The target is a YdhG-like domain-containing protein from unclassified Candidatus Saccharibacteria, and the binder is a nanobody.

Target sequence: MHPLRPKVENIDEYLKLFPSDTQEKLEQIRTLIKESAPDTTETISYAIPCYKLGKKPVIYFAGYEKHVGIYPLPHNIDEAFEKELSSYVAGKGTLKFMLDQPLPIALIKKVILHKYAEAARNT

Starting nanobody: QVQLQESGGGLVQAGGSLRLSCAASERTISRYDVGWFRQAPGREREFLAQIIRDIDLTYYAESVKDRTTISRDNAKNTVYLEMNNLNADDTGIYFCAAVKGESGSKPSDYKYWGQGTQVTVSS

Predicted starting complex, target first:
């Protein structure tokens, strides 16, 4: 099922679009971003949750029927980090985490920190 | 500035499939959000699908979401629209459109338009 484009103004409204199990995982991602990248601000961009440092997008995430996604893939990562991510890479730009599995919290935090550092270097 | 050219239209049997291409001038397609629209005689342009340049996120119109796929091949500088299970209501002129910056599902969100390609579905 391809995603529909919701009309929401903030992440709280976005989360309400999903069943409680999905909301819980999206909220876990949201919490990790707030903890790992505290200088970022939350918004909706392209109808999905987005955190920005100033005007620069750092990370997007979204819910789907059977998974949650994190966008875009991190770049300029070493071989060990690439190997850790490999089973979660979907297509060309998505990290995909199935809803029937626990989120890999430590790995997602590592992704967030990497993306935050990338954004901070370019500001 | 990007120039767009659609191809792949023509006569298609009901129940068949189409694969449309949107080729961009030079190697510029990766720098734009791209959408596909169609226009039946006497009607306004109807959003079908879009693909977002930075995050490879896709959105589809409700009416076609179960039988439509948008994709991008940066090496060929081309965005594709595939649609299955065609019927007479799919007859019209199909357009690709592009914009730098955040797009939605309205034609007015897009700045650059192709010439269009005719698709005619026969029974």

The site spans strands and loops. The target's strands supply S45, I48, Y60 and Y71, while its loops supply Y46, P72, the stretch around K92, and H2, L4 and R5 near the N-terminus. Both chains are numbered sequentially, without an antibody numbering scheme. None of these binders has been made or assayed; all structures and binding effects are predictions.

## Mutant 1: I55G/E102F

I55G in CDR2 and E102F in CDR3 together give far lower predicted affinity than the starting nanobody, which remains the current lead. Binder I55 rests against target Y60, Y71 and P72, while E102 hydrogen-bonds to target S45 and the backbone of Y46. The mutant cannot be placed reliably on the target. Glycine removes a hydrophobic side chain and phenylalanine removes a hydrogen-bond acceptor, so either could be responsible.

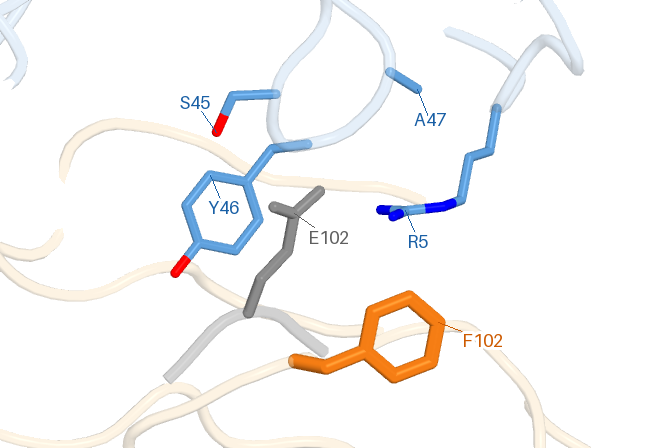
E102F is overlaid on the earlier complex, with the old side chain gray, the new one orange, and target R5, S45, Y46 and A47 blue. These views use one predicted model apiece and draw its polar contacts as dashes; the text follows the consensus of the predictions, so the two can differ.

## Mutant 2: R31K/K100G

R31K in CDR1 and K100G in CDR3 are predicted to be tolerated, without a gain, and are not kept. Neither position makes lasting contact with the target before or after, which probably explains why even removing a charged side chain matters little.

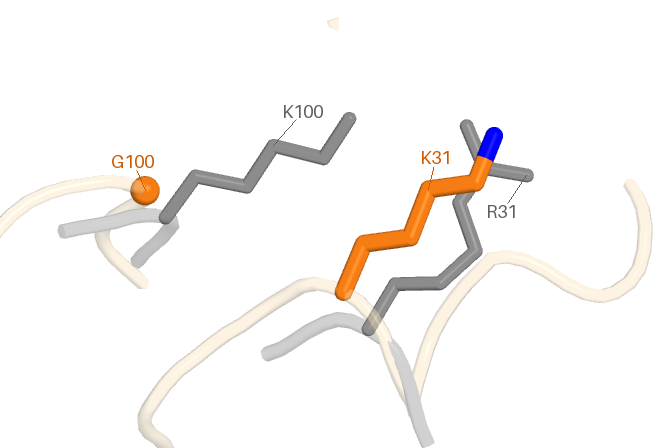
R31K/K100G is shown with no target residue near enough to draw.

## Mutant 3: L57I/S105P

With L57I in CDR2 and S105P in CDR3, predicted affinity is essentially unchanged, and the current lead stays. Like leucine, I57 meets target I48, but it also reaches Y71. P105 brushes target R5, where serine had no steady partner, and binder R53 gains a hydrogen bond to target Y46. Extra contacts evidently do not guarantee an improvement.

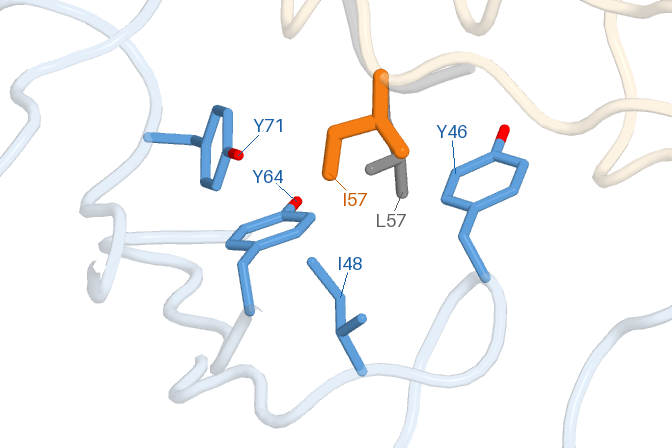
L57I is shown with target Y46, I48, Y64 and Y71.

## Mutant 4: Y59M/S103L

Combining Y59M in CDR2 with S103L in CDR3 is predicted to be severely damaging, and both are dropped. Binder Y59 lies against target L4, R5 and Y46 and hydrogen-bonds to the Y46 backbone, while the backbone of S103 bonds to target R5. No dependable complex emerges for the mutant. Losing the tyrosine ring and hydroxyl is a plausible cause, though leucine could also crowd CDR3.

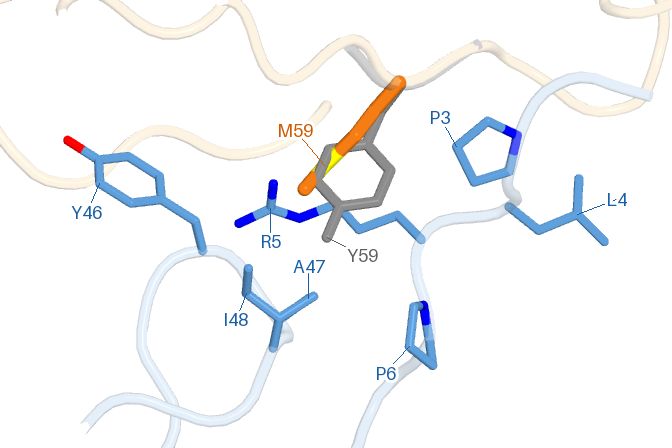
Y59M is overlaid on the earlier complex near target L4, R5 and Y46.

## Mutant 5: D33E/I52L

D33E in CDR1, paired with I52L in CDR2, underperforms in silico and is set aside. Both positions still touch target Y46, but the hydrogen bond from D33 disappears, and binder Y59 no longer rests against that tyrosine. These substitutions are conservative, so the result suggests that the fit around Y46 is sensitive to side-chain length or branching.

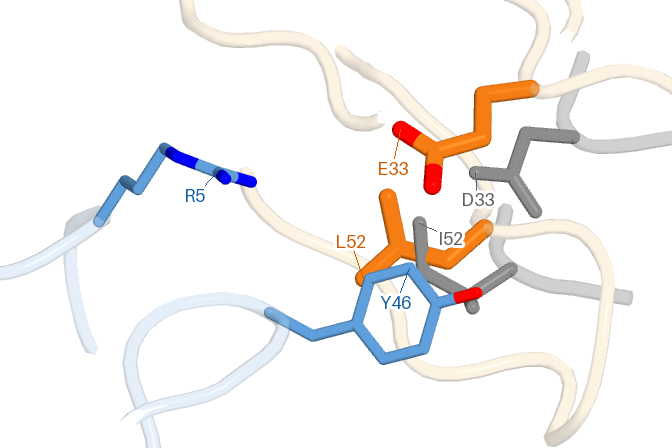
D33E/I52L is shown with target R5 and Y46.

## Mutant 6: D54L/S103G

D54L in CDR2 and S103G in CDR3 give higher predicted affinity, and this mutant becomes the current lead. Where D54 only grazed target P72, L54 lightly touches P57, Y60 and P72, a largely nonpolar patch that may suit leucine better than a carboxylate. G103 loses the backbone hydrogen bond to target R5, and binder L57 loosens from target I48.

Meanwhile, binder D56 gains hydrogen bonds to target T94 and the backbone of K92. Part of the benefit may therefore arise through an unchanged neighbor, although neither substitution can be credited alone.

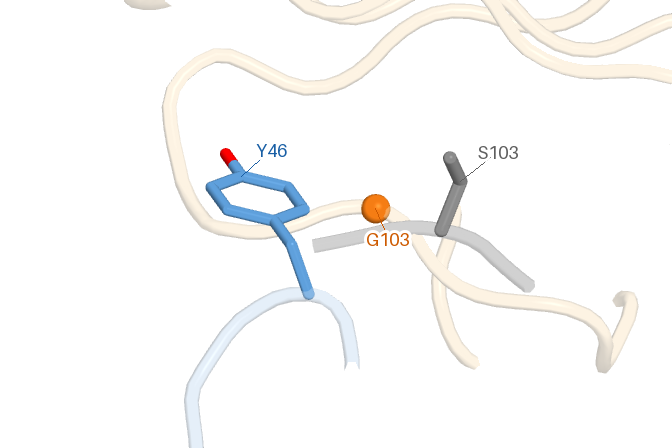
S103G is shown beside target Y46.

## Mutant 7: D56W/G104I

For D56W in CDR2 with G104I in CDR3, predicted affinity is lower, so the current lead stands. Tryptophan lies against target K92 and G93 but lacks the aspartate's hydrogen bonds, and binder I55 loses contact with target Y71. I104 meets target R5 more fully than glycine did, and binder R53 and L57 gain contacts. These additions apparently fail to offset the losses.

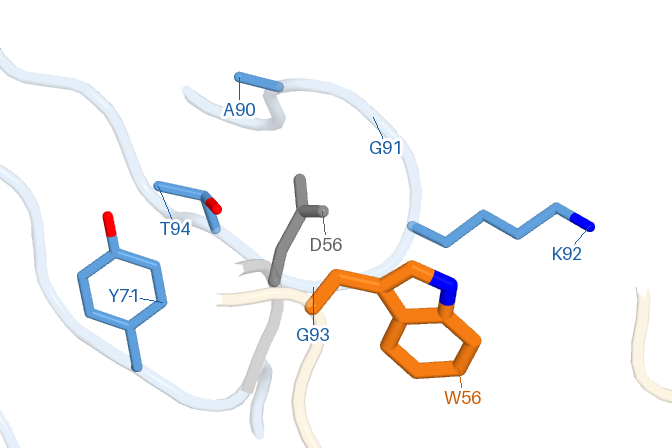
D56W is shown with target Y71 and A90 through T94.

## Mutant 8: D33Y/Y59M

D33Y/Y59M underperforms by a wide margin in silico and is discarded. In the current lead, both positions hydrogen-bond to target Y46. The mutant has no trustworthy binding geometry, but a bulky ring at 33 and a missing hydroxyl at 59 could each disturb that arrangement.

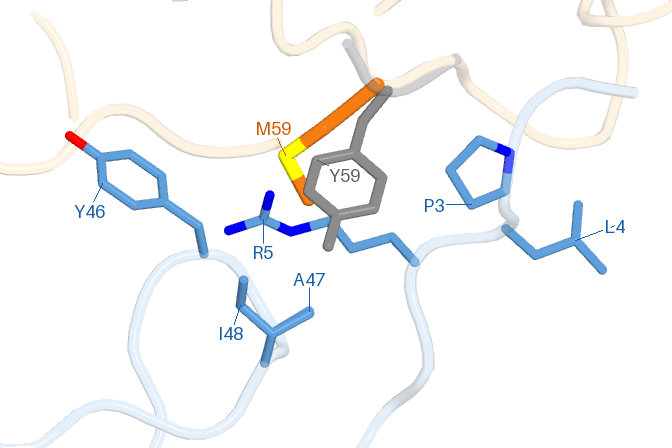
Y59M is overlaid on the earlier complex beside target P3, L4, R5 and Y46.

## Mutant 9: L57F/Y59S

The CDR2 substitutions L57F/Y59S sharply lower predicted affinity, and neither is retained. Binder L57 only skims target P3, Y46, I48 and Y64, whereas Y59 bridges the target's N-terminal segment and Y46. The mutant's placement is too uncertain to assign contacts. Serine keeps a hydroxyl but probably cannot reach as far as tyrosine, and the added bulk of F57 may also contribute.

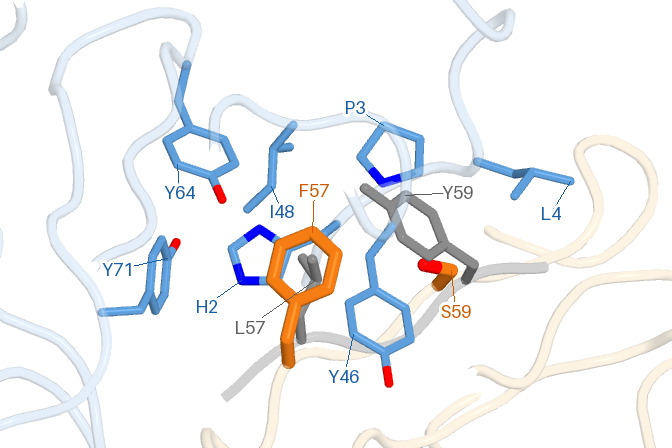
L57F/Y59S is shown with target L4, Y46, I48, Y64 and Y71.

## Mutant 10: I55W/E102N

I55W/E102N is predicted to be damaging, leaving the current lead in place. W55 keeps the isoleucine's partners and adds target G93, but the nanobody shifts. N102 makes only a backbone hydrogen bond with target Y46, giving up the bond to S45.

Binder D56 trades its hydrogen bonds for a salt bridge with target K92, and binder L54 and Y60 find new partners. The larger ring may force a less favorable fit, or the shorter, neutral asparagine may anchor CDR3 less well.

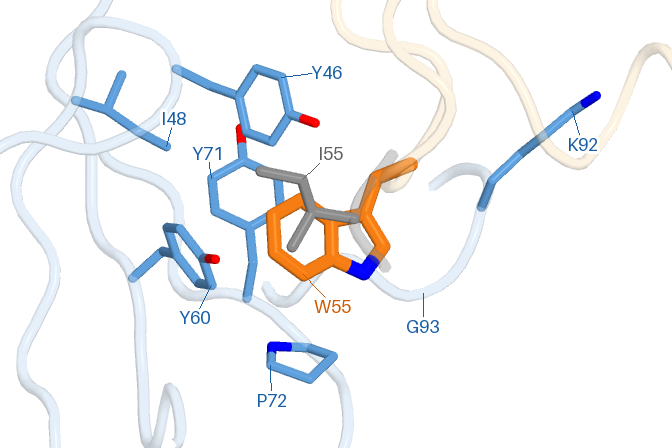
I55W is shown among target Y60, Y71, P72 and G93.

## Mutant 11: I52P/L57I

I52P/L57I outperforms the current lead in silico and replaces it. Proline preserves the contact with target Y46, and I57 settles against target Y71, where leucine made only glancing contacts nearby. Binder L54 now sits firmly on target P57 and Y60, and I55 reaches target I48, although binder Q50 loses its hydrogen bond to target R5.

Proline restricts the backbone and may hold CDR2 in a suitable shape. L57I brought no gain in mutant 3, but its partner and background differed, so that comparison does not isolate I52P.

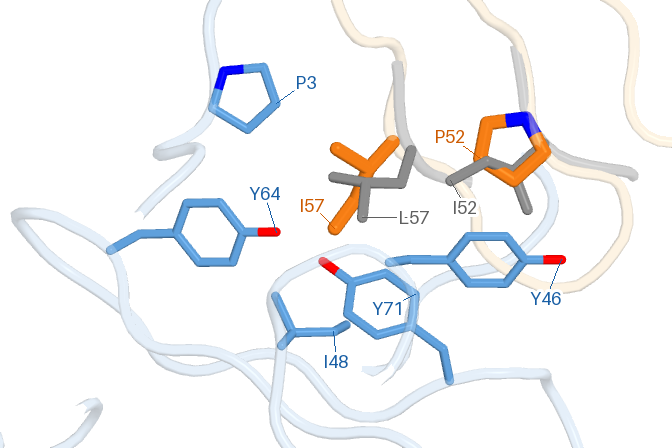
I52P/L57I is shown with target P3, Y46, I48, Y64 and Y71.

## Mutant 12: S30D/I55V

S30D in CDR1 together with I55V is predicted to be advantageous, and both join the current lead. Position 30 has no lasting target contact in either form. Valine, one carbon smaller than isoleucine, gives up target I48 but stays against Y46, Y60 and Y71, and the backbone of binder framework residue R72 gains a hydrogen bond to target K92. A compact hydrophobic side chain may seat the loop better among these tyrosines, though a contribution from D30 cannot be excluded.

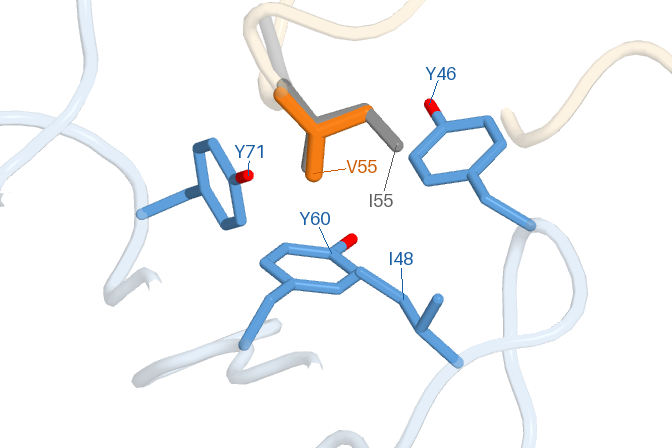
I55V is shown among target Y46, I48, Y60 and Y71.

## Mutant 13: D56F/G101Y

With D56F and the CDR3 substitution G101Y, predicted affinity is much lower, and the pair is rejected. In the current lead, D56 touches target Y71 and hydrogen-bonds to T94 and the backbones of K92 and G93. Phenylalanine's side chain cannot form those bonds and only grazes the area.

Y101 reaches target P57, where glycine merely brushed Y46, and binder E102 leaves target S45 while gaining a salt bridge with target K52. Disturbing both polar anchors plausibly explains the drop.

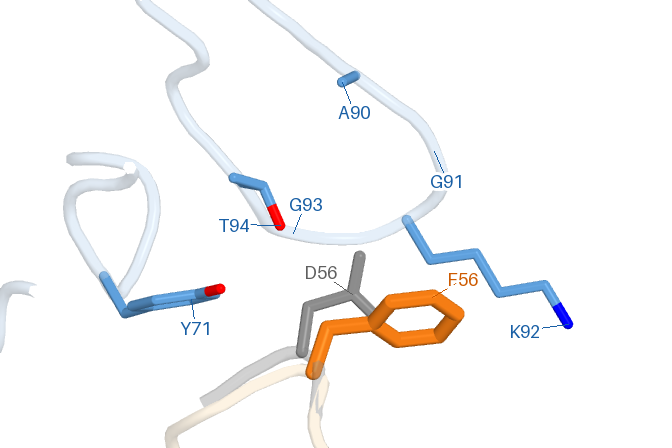
D56F is shown with target Y71 and A90 through T94.

## Mutant 14: R53S/D56F

The CDR2 pair R53S/D56F is predicted to be strongly damaging and is not adopted. S53 loses the arginine's faint contact with target Y46, and binder framework residue F47 parts from target L4. This time F56 does rest against target Y71 and K92, but again without hydrogen bonds. Every aromatic replacement at 56 accompanies a decline, suggesting that this target loop favors a small polar partner.

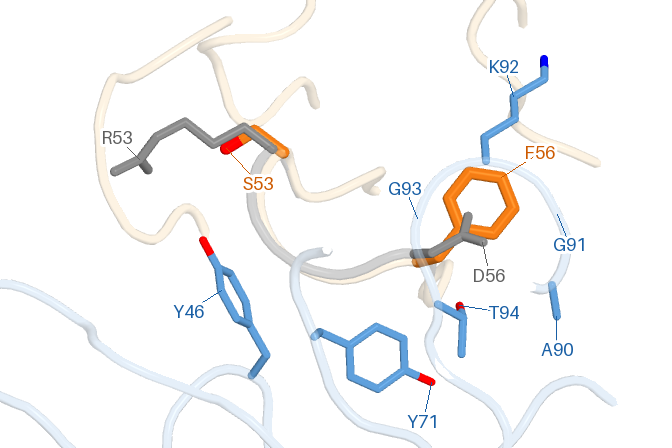
R53S/D56F is shown with target Y46, Y71 and A90 through T94.

## Mutant 15: D33R/P52M

D33R/P52M gives far lower predicted affinity, so the current lead is unchanged. Binder D33 and P52 both sit against target Y46, with D33 supplying a hydrogen bond. No reliable arrangement is found for the mutant. Longer side chains may overcrowd the tyrosine, and reversing the charge at 33 could add to the penalty.

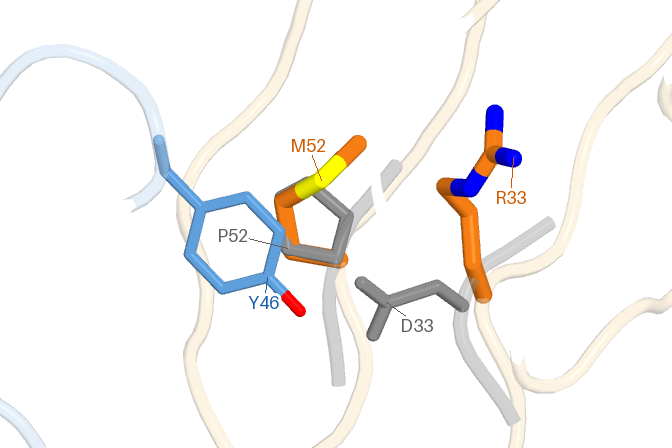
D33R/P52M is shown beside target Y46.

## Mutant 16: V55P/S105T

V55P/S105T underperforms heavily in silico and is not carried forward. P55 touches the same target tyrosines as valine, but its neighbors suffer: binder L54 loses target Y60, and D56 loses target Y71 and its hydrogen bond to T94. T105 only skims target L4 and R5, whereas serine sat against L4. Proline may distort this part of CDR2, even though the loop accommodates one at 52.

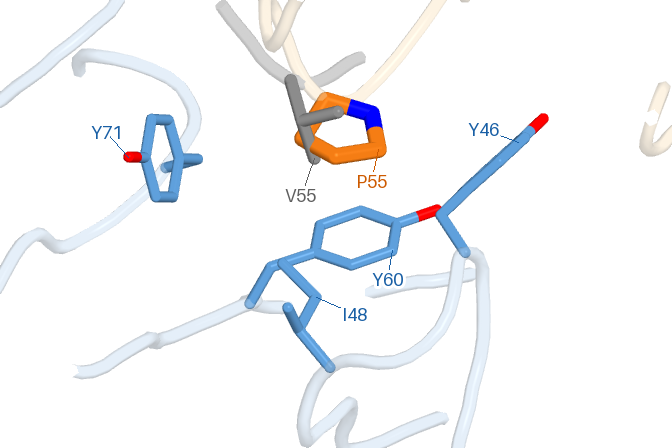
V55P is shown among target Y46, I48, Y60 and Y71.

## Mutant 17: Y59G/S105H

Y59G/S105H lowers predicted affinity, and the current lead is retained. Both original residues touch target L4, and Y59 also engages Y46, but neither replacement keeps a steady contact. Binder F47 loses target L4 too, and D56 loses its bond to the target G93 backbone. Releasing L4 and Y46 probably contributes, although the contacts do not explain why this mutant suffers less than those with methionine or serine at 59.

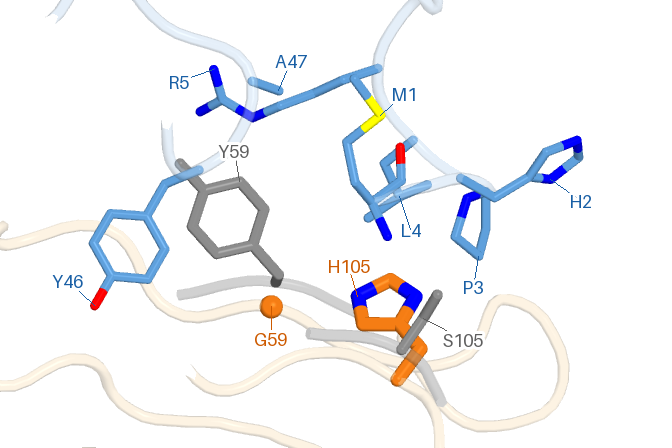
Y59G/S105H is shown with target M1 through R5, Y46 and A47.

## The resulting design

The best design is mutant 12, which carries S30D/I52P/D54L/I55V/L57I/S103G. Its predicted affinity is far higher than that of the starting nanobody, and its interface is modelled with confidence.

Final sequence: QVQLQESGGGLVQAGGSLRLSCAASERTIDRYDVGWFRQAPGREREFLAQIPRLVDITYYAESVKDRTTISRDNAKNTVYLEMNNLNADDTGIYFCAAVKGEGGSKPSDYKYWGQGTQVTVSS

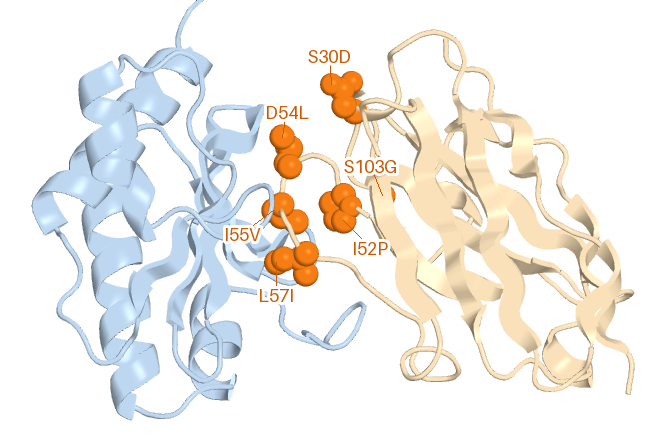
The whole complex shows the target in pale blue and the binder in pale orange, with side chains that differ from the start as orange spheres.

## What this target wants

Because substitutions come in pairs, preferences at single positions are inferences. The predictions favor a close fit around target Y46: a short hydrogen-bonding aspartate at binder position 33, a compact proline at 52, and a tyrosine at 59 that also reaches target L4. Glutamate at 102 completes this group, bonding to target S45 and the Y46 backbone and, in the final model, forming a salt bridge with R5. Nearby, the backbone of binder G103 bonds to target R5, while binder F47 and S105 rest against target L4.

Along CDR2, the predictions favor modest aliphatic side chains, with L54, V55 and I57 covering target P57, Y60 and Y71. Among them, binder D56 supplies the hydrogen bonds to the target loop from K92 to T94.

The predictions disfavor aromatics at binder position 56, longer side chains at 33, glycine, proline or tryptophan at 55, and the replacements tried for Y59 and E102. Overall, they favor small adjustments to hydrophobic fit that leave the polar anchors intact.